User: The target is an acyl-CoA thioesterase from an Acidimicrobiia bacterium: MTNTAPPDPHRTEIKVRFYELDPYDHLNHTIYVAYFETARIEFLESVGFGLGRLNEMGFRIVVSQIEVDFMAPVIHGDRVVVETAVVENRRASSRWHQRMYRDGEMVAELRLRAAITDVAGKPARFPEELRIALES

The starting binder is a nanobody, numbered sequentially rather than by an antibody scheme: QVQLVESGGGLVQAGGSLRLSCAASGIIFSIIGMGWYRQAPGKERELVAGISFGTGRTYYADSVKGRFTISRDNAKNTVYLQMNSLKPEDTAVYYCAAVVLRGYILEYWGQGTQVTVSS

Here is the predicted structure of the unmutated complex.
């Protein structure tokens, strides 16, 4: 299903590496999920809130729900682009939508809900500056 | 954090052999693969040989098949590149790379080791 893309989502390009394939020479399904997470981390870094900074502030972003659709296989040498957008931003949670493309064809799609905790794992609220940054 | 240290580069005449080593250290339990890349002056870095830690499968670029062999010492988290029948076009800086999976992908690189093949 094709939806209107956000006006300028964050894009992360990844070249598929040989050692990321399953025995059938297709990208391992767990690695699709890792590519999506890599892209979320790059988005956070791009808005000034990389994992190191969040840890210094005493916070951890955690995934509370994840749904992934796998639509096409991906092979060694493919270049994929992961588009990342925050589509809902609340005080204690956020919802993210990510799409993975190869040559303009969607090969996977992810929706997730993120929450935030302190470093001890207790529920917290997003710091206001982080909430504002997520809307960029 | 993973650190990679390459060794074994140098100057060799065409037809000769070299063996490169790459030792991984630090927090290494999540390495899913390692490989050797090379970069000649003015060219893009290219994967020459790779080994998957999960499957044990190996990869070779067409230009080195039959001449280069990648191997792994599982006990030491070390990979080797045996380079035989070397040609002047194999001249490049050779880089070791490791890919770590910790929920997300991290890629680590060594500082590189020069290989020069004279005619």

Where is the site?

Reply: It spans target loop residues R17 to D25 and H76, and helical residues I31, A34, Y35, E37, T38, I41 and L51. The starting nanobody has no reliable placement on the target. All structures here, and all verdicts on whether binding rises, falls or holds, come from computation rather than measurement. Each design is compared with the incumbent, the best so far.

User: What does F29→S in the binder's CDR1 do?

Reply: It is computed to be favorable and becomes the incumbent. Serine replaces a large hydrophobic ring with a small polar group, but makes no consistent contact with the target, so any benefit is probably indirect.

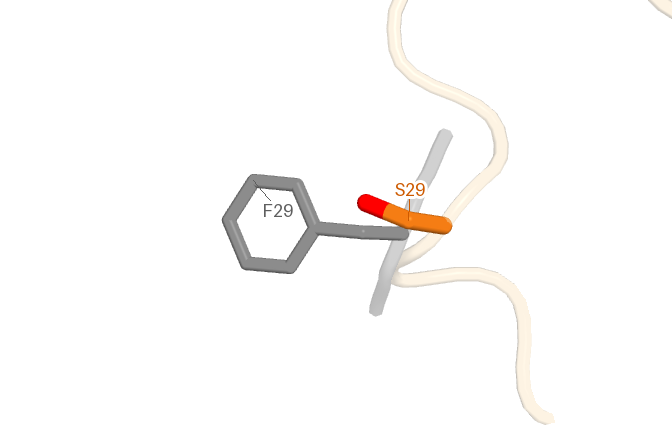
F29→S, with no target residue near enough to draw; close-ups show old side chains in gray, new ones in orange and target residues in blue. The close-ups each come from a single predicted structure, whose polar contacts are dashed; the text follows the consensus of the predictions, so the two can differ.

User: And Y59→L in CDR2?

Reply: The modelled interface deteriorates sharply. Y59 lies against target F18 and H76, whereas the leucine design cannot be placed reliably. A flat aromatic side chain probably fits those two rings better than a shorter, branched one.

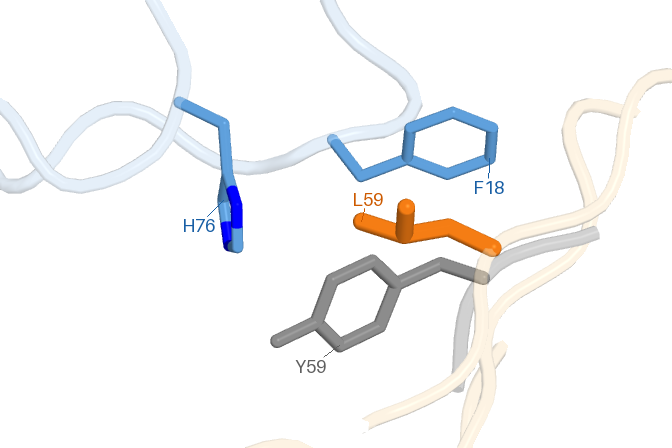
Y59→L with target F18 and H76.

User: What about I32→V in CDR1 with G50→Q in CDR2?

Reply: The predicted effect is strongly negative. I32 grazes target Y19, E20 and I31, while G50 lightly contacts target F18 and Y19. With both changed, the binding mode becomes uncertain. Glutamine may crowd the target's rings, though valine's lost methyl group could also matter.

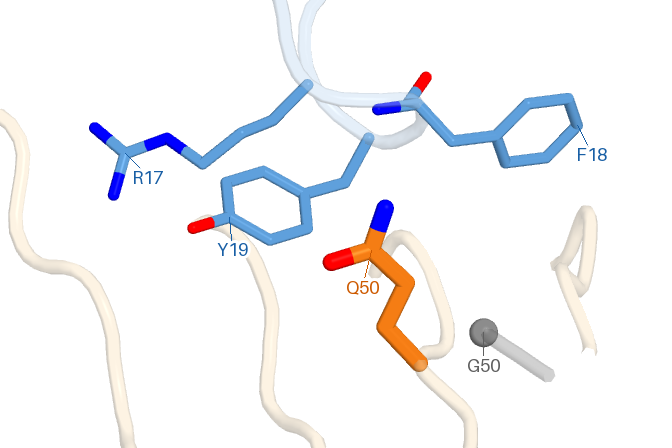
G50→Q with target R17, F18 and Y19.

User: How does I105→E in CDR3 fare?

Reply: It is predicted to destabilize the complex greatly. I105 rests on target A34 and Y35, and its backbone hydrogen-bonds to target T38. Glutamate leaves no dependable pose, plausibly because burying a charge against this largely nonpolar patch is costly.

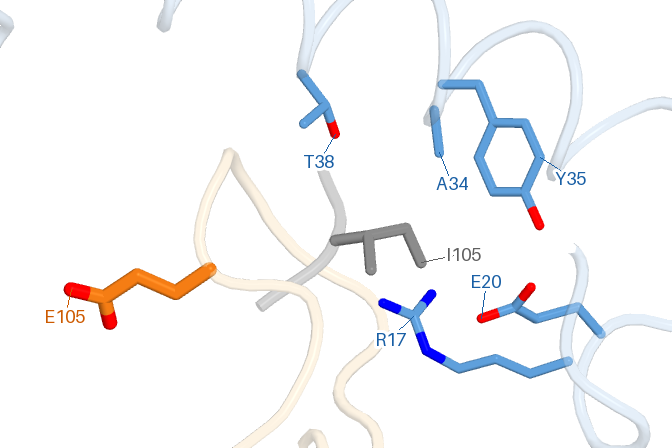
I105→E, overlaid on the earlier pose, with target A34, Y35 and T38.

User: Suppose CDR3 takes Y104→F and E107→K.

Reply: That is computed to be unfavorable. Y104 packs against target E37, T38 and I41, and E107 forms a salt bridge with target R17. The new design has no convincing placement. Lysine would set one positive charge against another, but the missing tyrosine hydroxyl may contribute too.

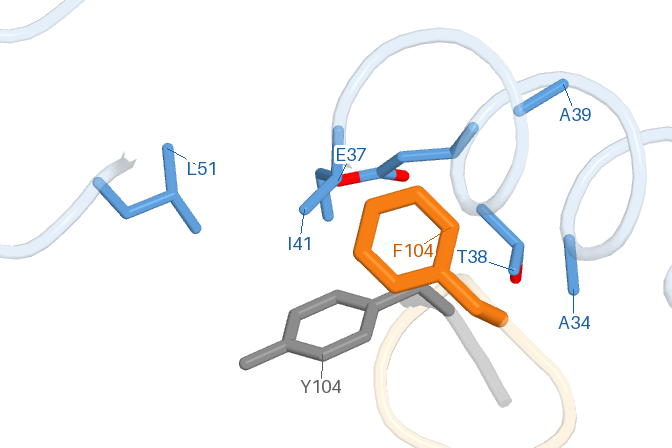
Y104→F, overlaid on the earlier pose, with target E37, T38, I41 and L51.

User: What happens with I51→F in CDR2 and L101→F in CDR3?

Reply: The modelled interface deteriorates. Position 51 brushes target Y19 both before and after, while F101 keeps leucine's contact with target I31 and adds target A34. The contacts do not explain the decline, and they show that touching more residues need not help.

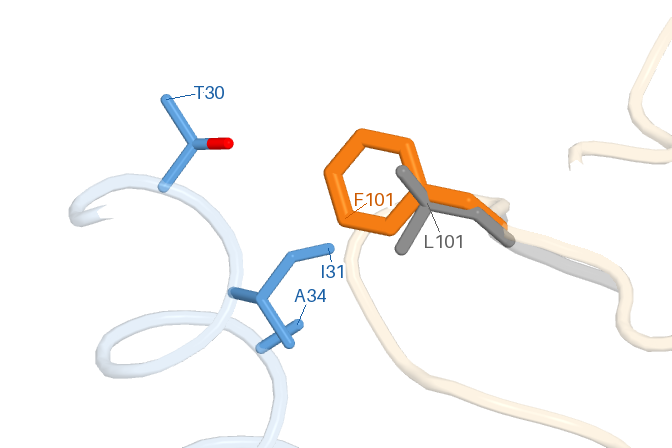
L101→F with target T30, I31 and A34.

User: And G35→L in CDR1 with Y59→F?

Reply: The predicted effect is negative, and large. G35's backbone hydrogen-bonds to target Y19, and Y59 meets target F18 and H76; afterwards the pose is unresolved. Phenylalanine preserves the ring, so leucine's bulk near Y19 is a reasonable suspect, although neither substitution is isolated.

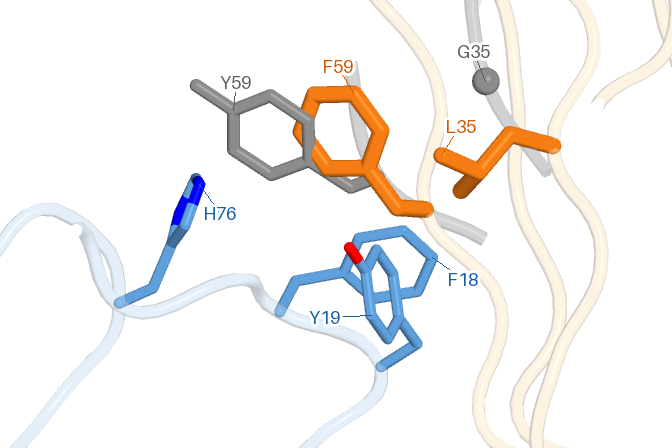
Y59→F and G35→L with target F18, Y19 and H76.

User: What about I51→L and S52→M in CDR2?

Reply: The pair is predicted to stabilize the complex, and both join the incumbent. Position 51 goes from skimming target Y19 to skimming both F18 and Y19. S52 only grazes those rings, whereas M52 packs against them and reaches target L21. A long, flexible, nonpolar side chain plausibly fills this hydrophobic patch, though L51 in the binder may share the credit.

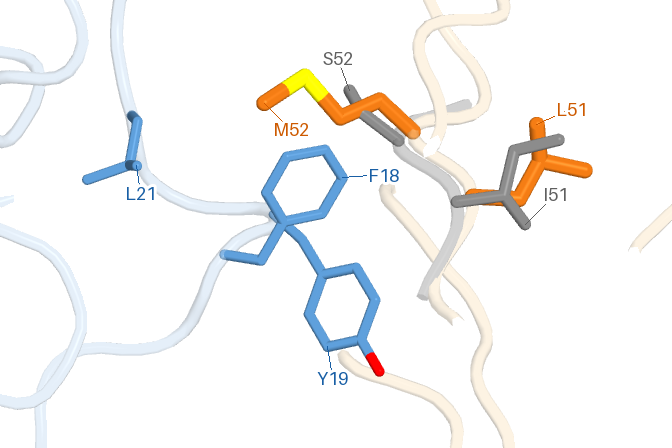
S52→M and I51→L with target F18, Y19 and L21.

User: How do R57→S in CDR2 and V99→Y in CDR3 compare with that?

Reply: They are computed to be highly unfavorable. R57 lies along target F18 and forms a salt bridge with target D25, while V99 sits against target Y19. No reliable pose remains. Serine lacks arginine's reach and charge, and tyrosine may be too big for valine's place.

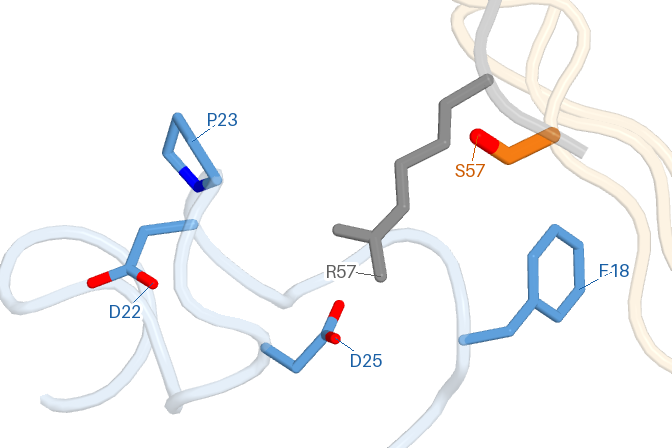
R57→S with target F18, D22, P23 and D25.

User: And R57→H with G103→K in CDR3?

Reply: The modelled interface deteriorates severely, and the binder's placement is uncertain. Histidine is shorter than arginine and mostly neutral, so it probably cannot maintain the salt bridge to target D25. G103 just touches target A34 and E37, where lysine adds bulk and could restrict the loop. Either might be responsible.

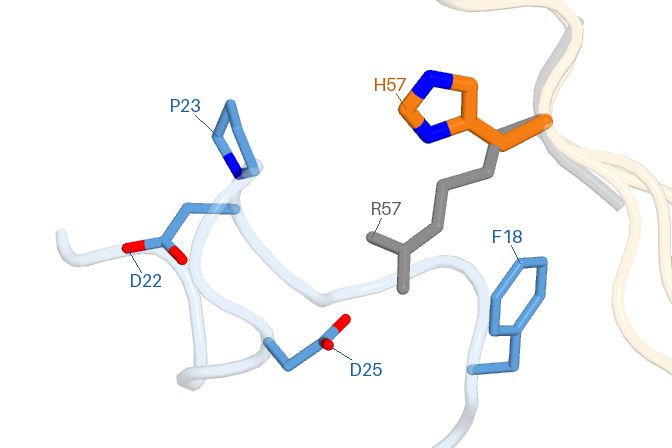
R57→H, overlaid on the earlier pose, with target F18, D22, P23 and D25.

User: What does G35→P do alone?

Reply: It is predicted to destabilize the complex substantially. Glycine's backbone hydrogen bond to target Y19 gives way to an ill-defined pose. Proline lacks an amide hydrogen and constrains the backbone; like leucine earlier, it also adds atoms where there may be room only for glycine.

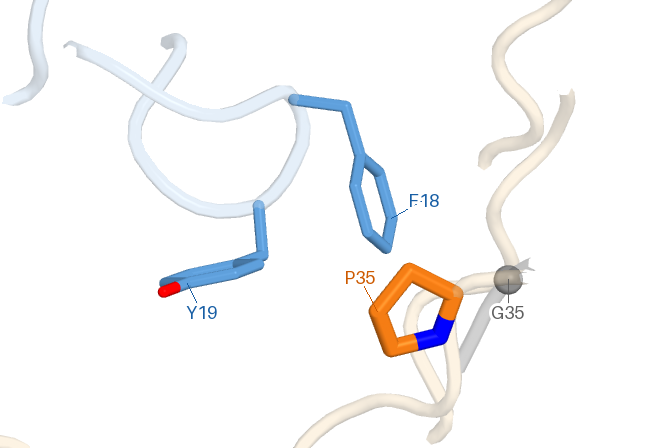
G35→P with target F18 and Y19.

User: What about I32→H and M34→I in CDR1?

Reply: Their predicted effect is heavily negative. I32 has glancing contacts with target Y19 and E20, and M34 with Y19; the variant cannot be positioned with confidence. Such light contacts explain little. Position 34 usually points into a nanobody's core, so a change of shape there might shift the loop.

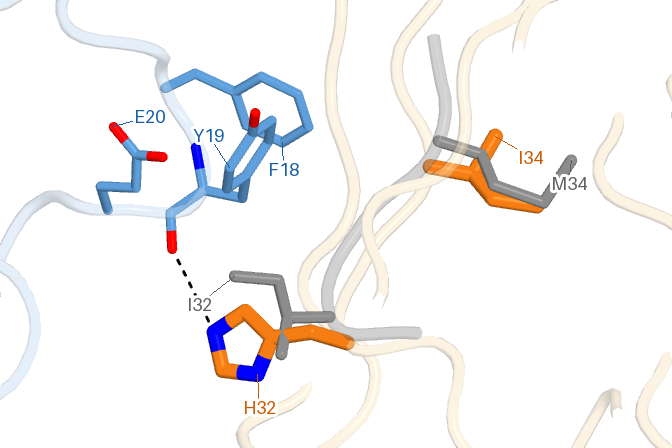
I32→H and M34→I with target F18, Y19 and E20.

User: Take R57→K with V99→I.

Reply: That combination is computed to be very unfavorable. R57's contacts with target F18 and D25 and V99's with target Y19 give way to an uncertain pose. Lysine keeps the charge but loses the flat guanidinium group, and isoleucine adds one carbon. This design alone cannot separate them.

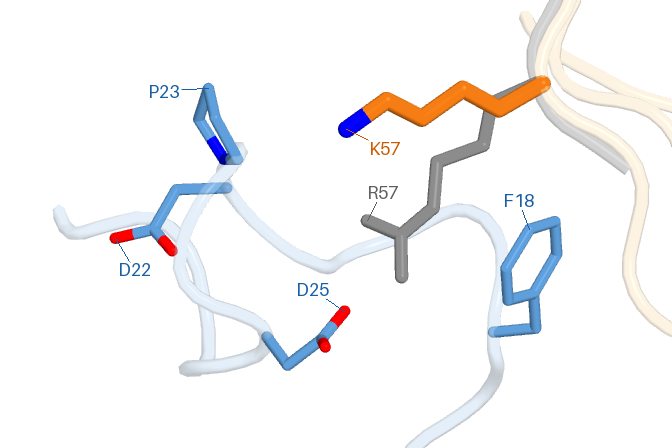
R57→K, overlaid on the earlier pose, with target F18, D22, P23 and D25.

User: And V99→I by itself?

Reply: The modelled interface again deteriorates sharply. Valine packs against target Y19, yet one extra carbon leaves no trustworthy pose, suggesting a tight fit. This substitution could account for the previous result, and crowding may apply to tyrosine here too, so neither of those pairs shows that R57 is essential.

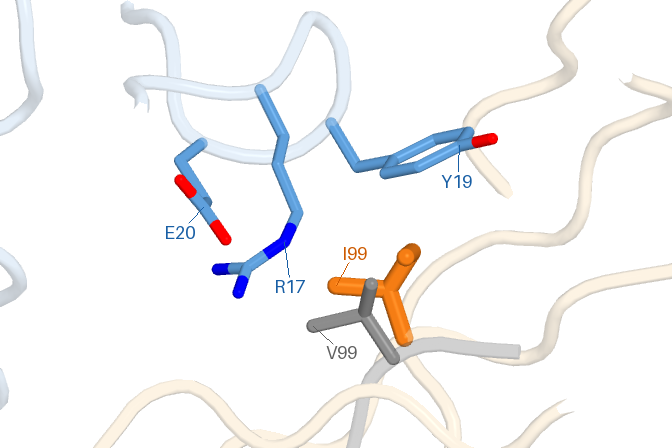
V99→I, overlaid on the earlier pose, with target R17, Y19 and E20.

User: How about M52→L with I105→L?

Reply: They are predicted to destabilize the complex greatly. M52 covers target F18, Y19 and L21; I105 contacts target I31, A34 and Y35, with its backbone bonded to T38. The double leucine design has no settled placement. Both positions stay hydrophobic, so shape probably matters at one or both.

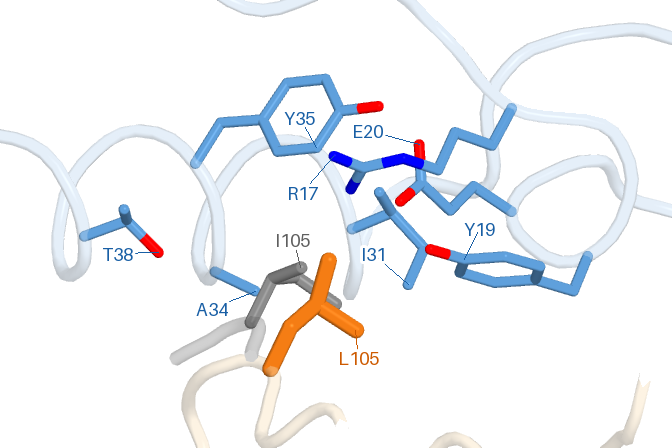
I105→L with target I31, A34, Y35 and T38.

User: What does G33→S in CDR1 do?

Reply: The predicted effect is strongly negative. G33 makes only light contact with target Y19, and serine leaves the pose in doubt. Even a small side chain may obstruct that ring, or the loop may need glycine's backbone freedom.

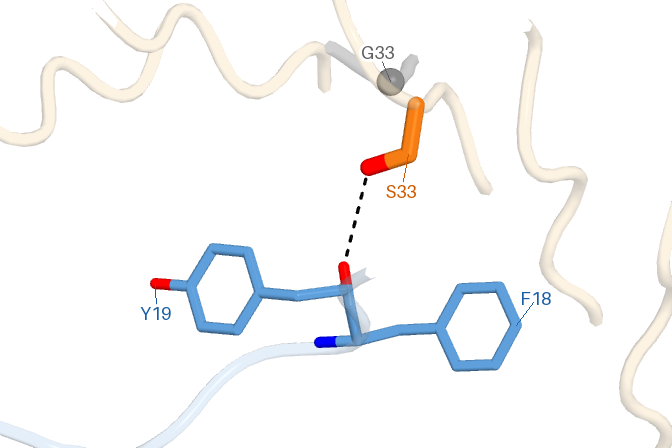
G33→S with target F18 and Y19.

User: And M34→F with V99→Q?

Reply: This is computed to be unfavorable by a wide margin. M34 brushes target Y19 and V99 presses against it, while the variant lacks a credible pose. Glutamine, like isoleucine and tyrosine, is larger than valine, consistent with limited room, but phenylalanine could also disturb the binder's core.

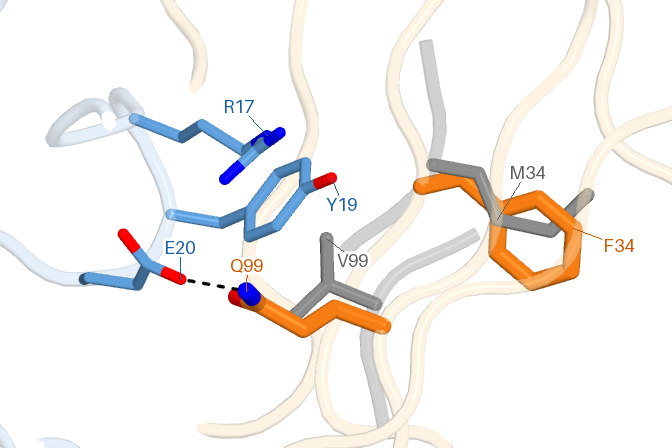
V99→Q and M34→F with target R17, Y19 and E20.

User: What about G54→D in CDR2 with R102→L in CDR3?

Reply: The modelled interface improves, and this design becomes the incumbent. Neither position contacts the target consistently, before or after, so contacts offer no explanation. Altered loop preferences or the more negative net charge might help, and neither substitution can be credited separately.

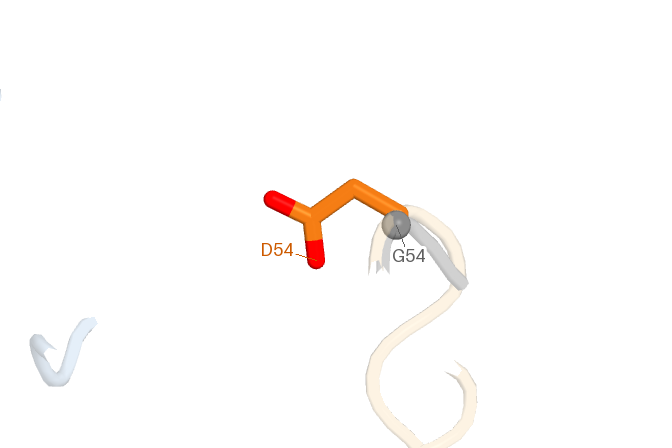
G54→D, with no target residue near enough to draw.

User: Which design is best overall?

Reply: The one carrying F29→S, I51→L, S52→M, G54→D and R102→L: QVQLVESGGGLVQAGGSLRLSCAASGIISSIIGMGWYRQAPGKERELVAGLMFDTGRTYYADSVKGRFTISRDNAKNTVYLQMNSLKPEDTAVYYCAAVVLLGYILEYWGQGTQVTVSS

It is predicted to bind far better than the starting nanobody, although confidence in its interface is only moderate.

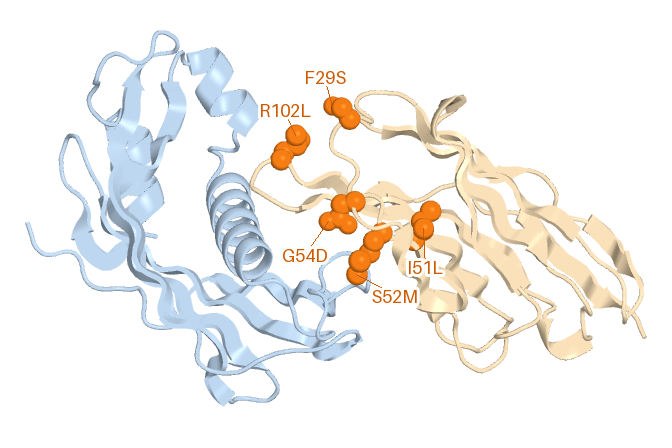
The whole final complex, with the target in pale blue, the binder in pale orange and side chains that differ from the start as orange spheres.

User: What does this target want from a binder?

Reply: The predictions favor a close fit around target F18 and Y19. On the binder, that means glycine at 33 and 35, the latter hydrogen-bonding to Y19 through its backbone, and compact valine at 99. They also favor flexible, nonpolar M52 across target F18, Y19 and L21, and aromatic Y59 against target F18 and H76.

The target's helical surface is met by CDR3 side chains with nonpolar bulk: L101 on target I31, Y104 on target E37, T38, I41 and L51, and I105 on target A34 and Y35, with a backbone hydrogen bond to T38.

Complementary charges complete the model. Binder E107 pairs with target R17, while binder R57 pairs with target D25, lies on F18 and hydrogen-bonds to the backbone of D22. Neither is changed alone, so their individual importance is less certain.

The predictions argue against added bulk beside target Y19 at binder positions 33, 35 and 99, a negative charge at 105, and losing the ring at 59. Even conservative substitutions can be costly there, as V99→I suggests, while positions outside the steady contacts, such as 29, 54 and 102, appear to leave more room for change.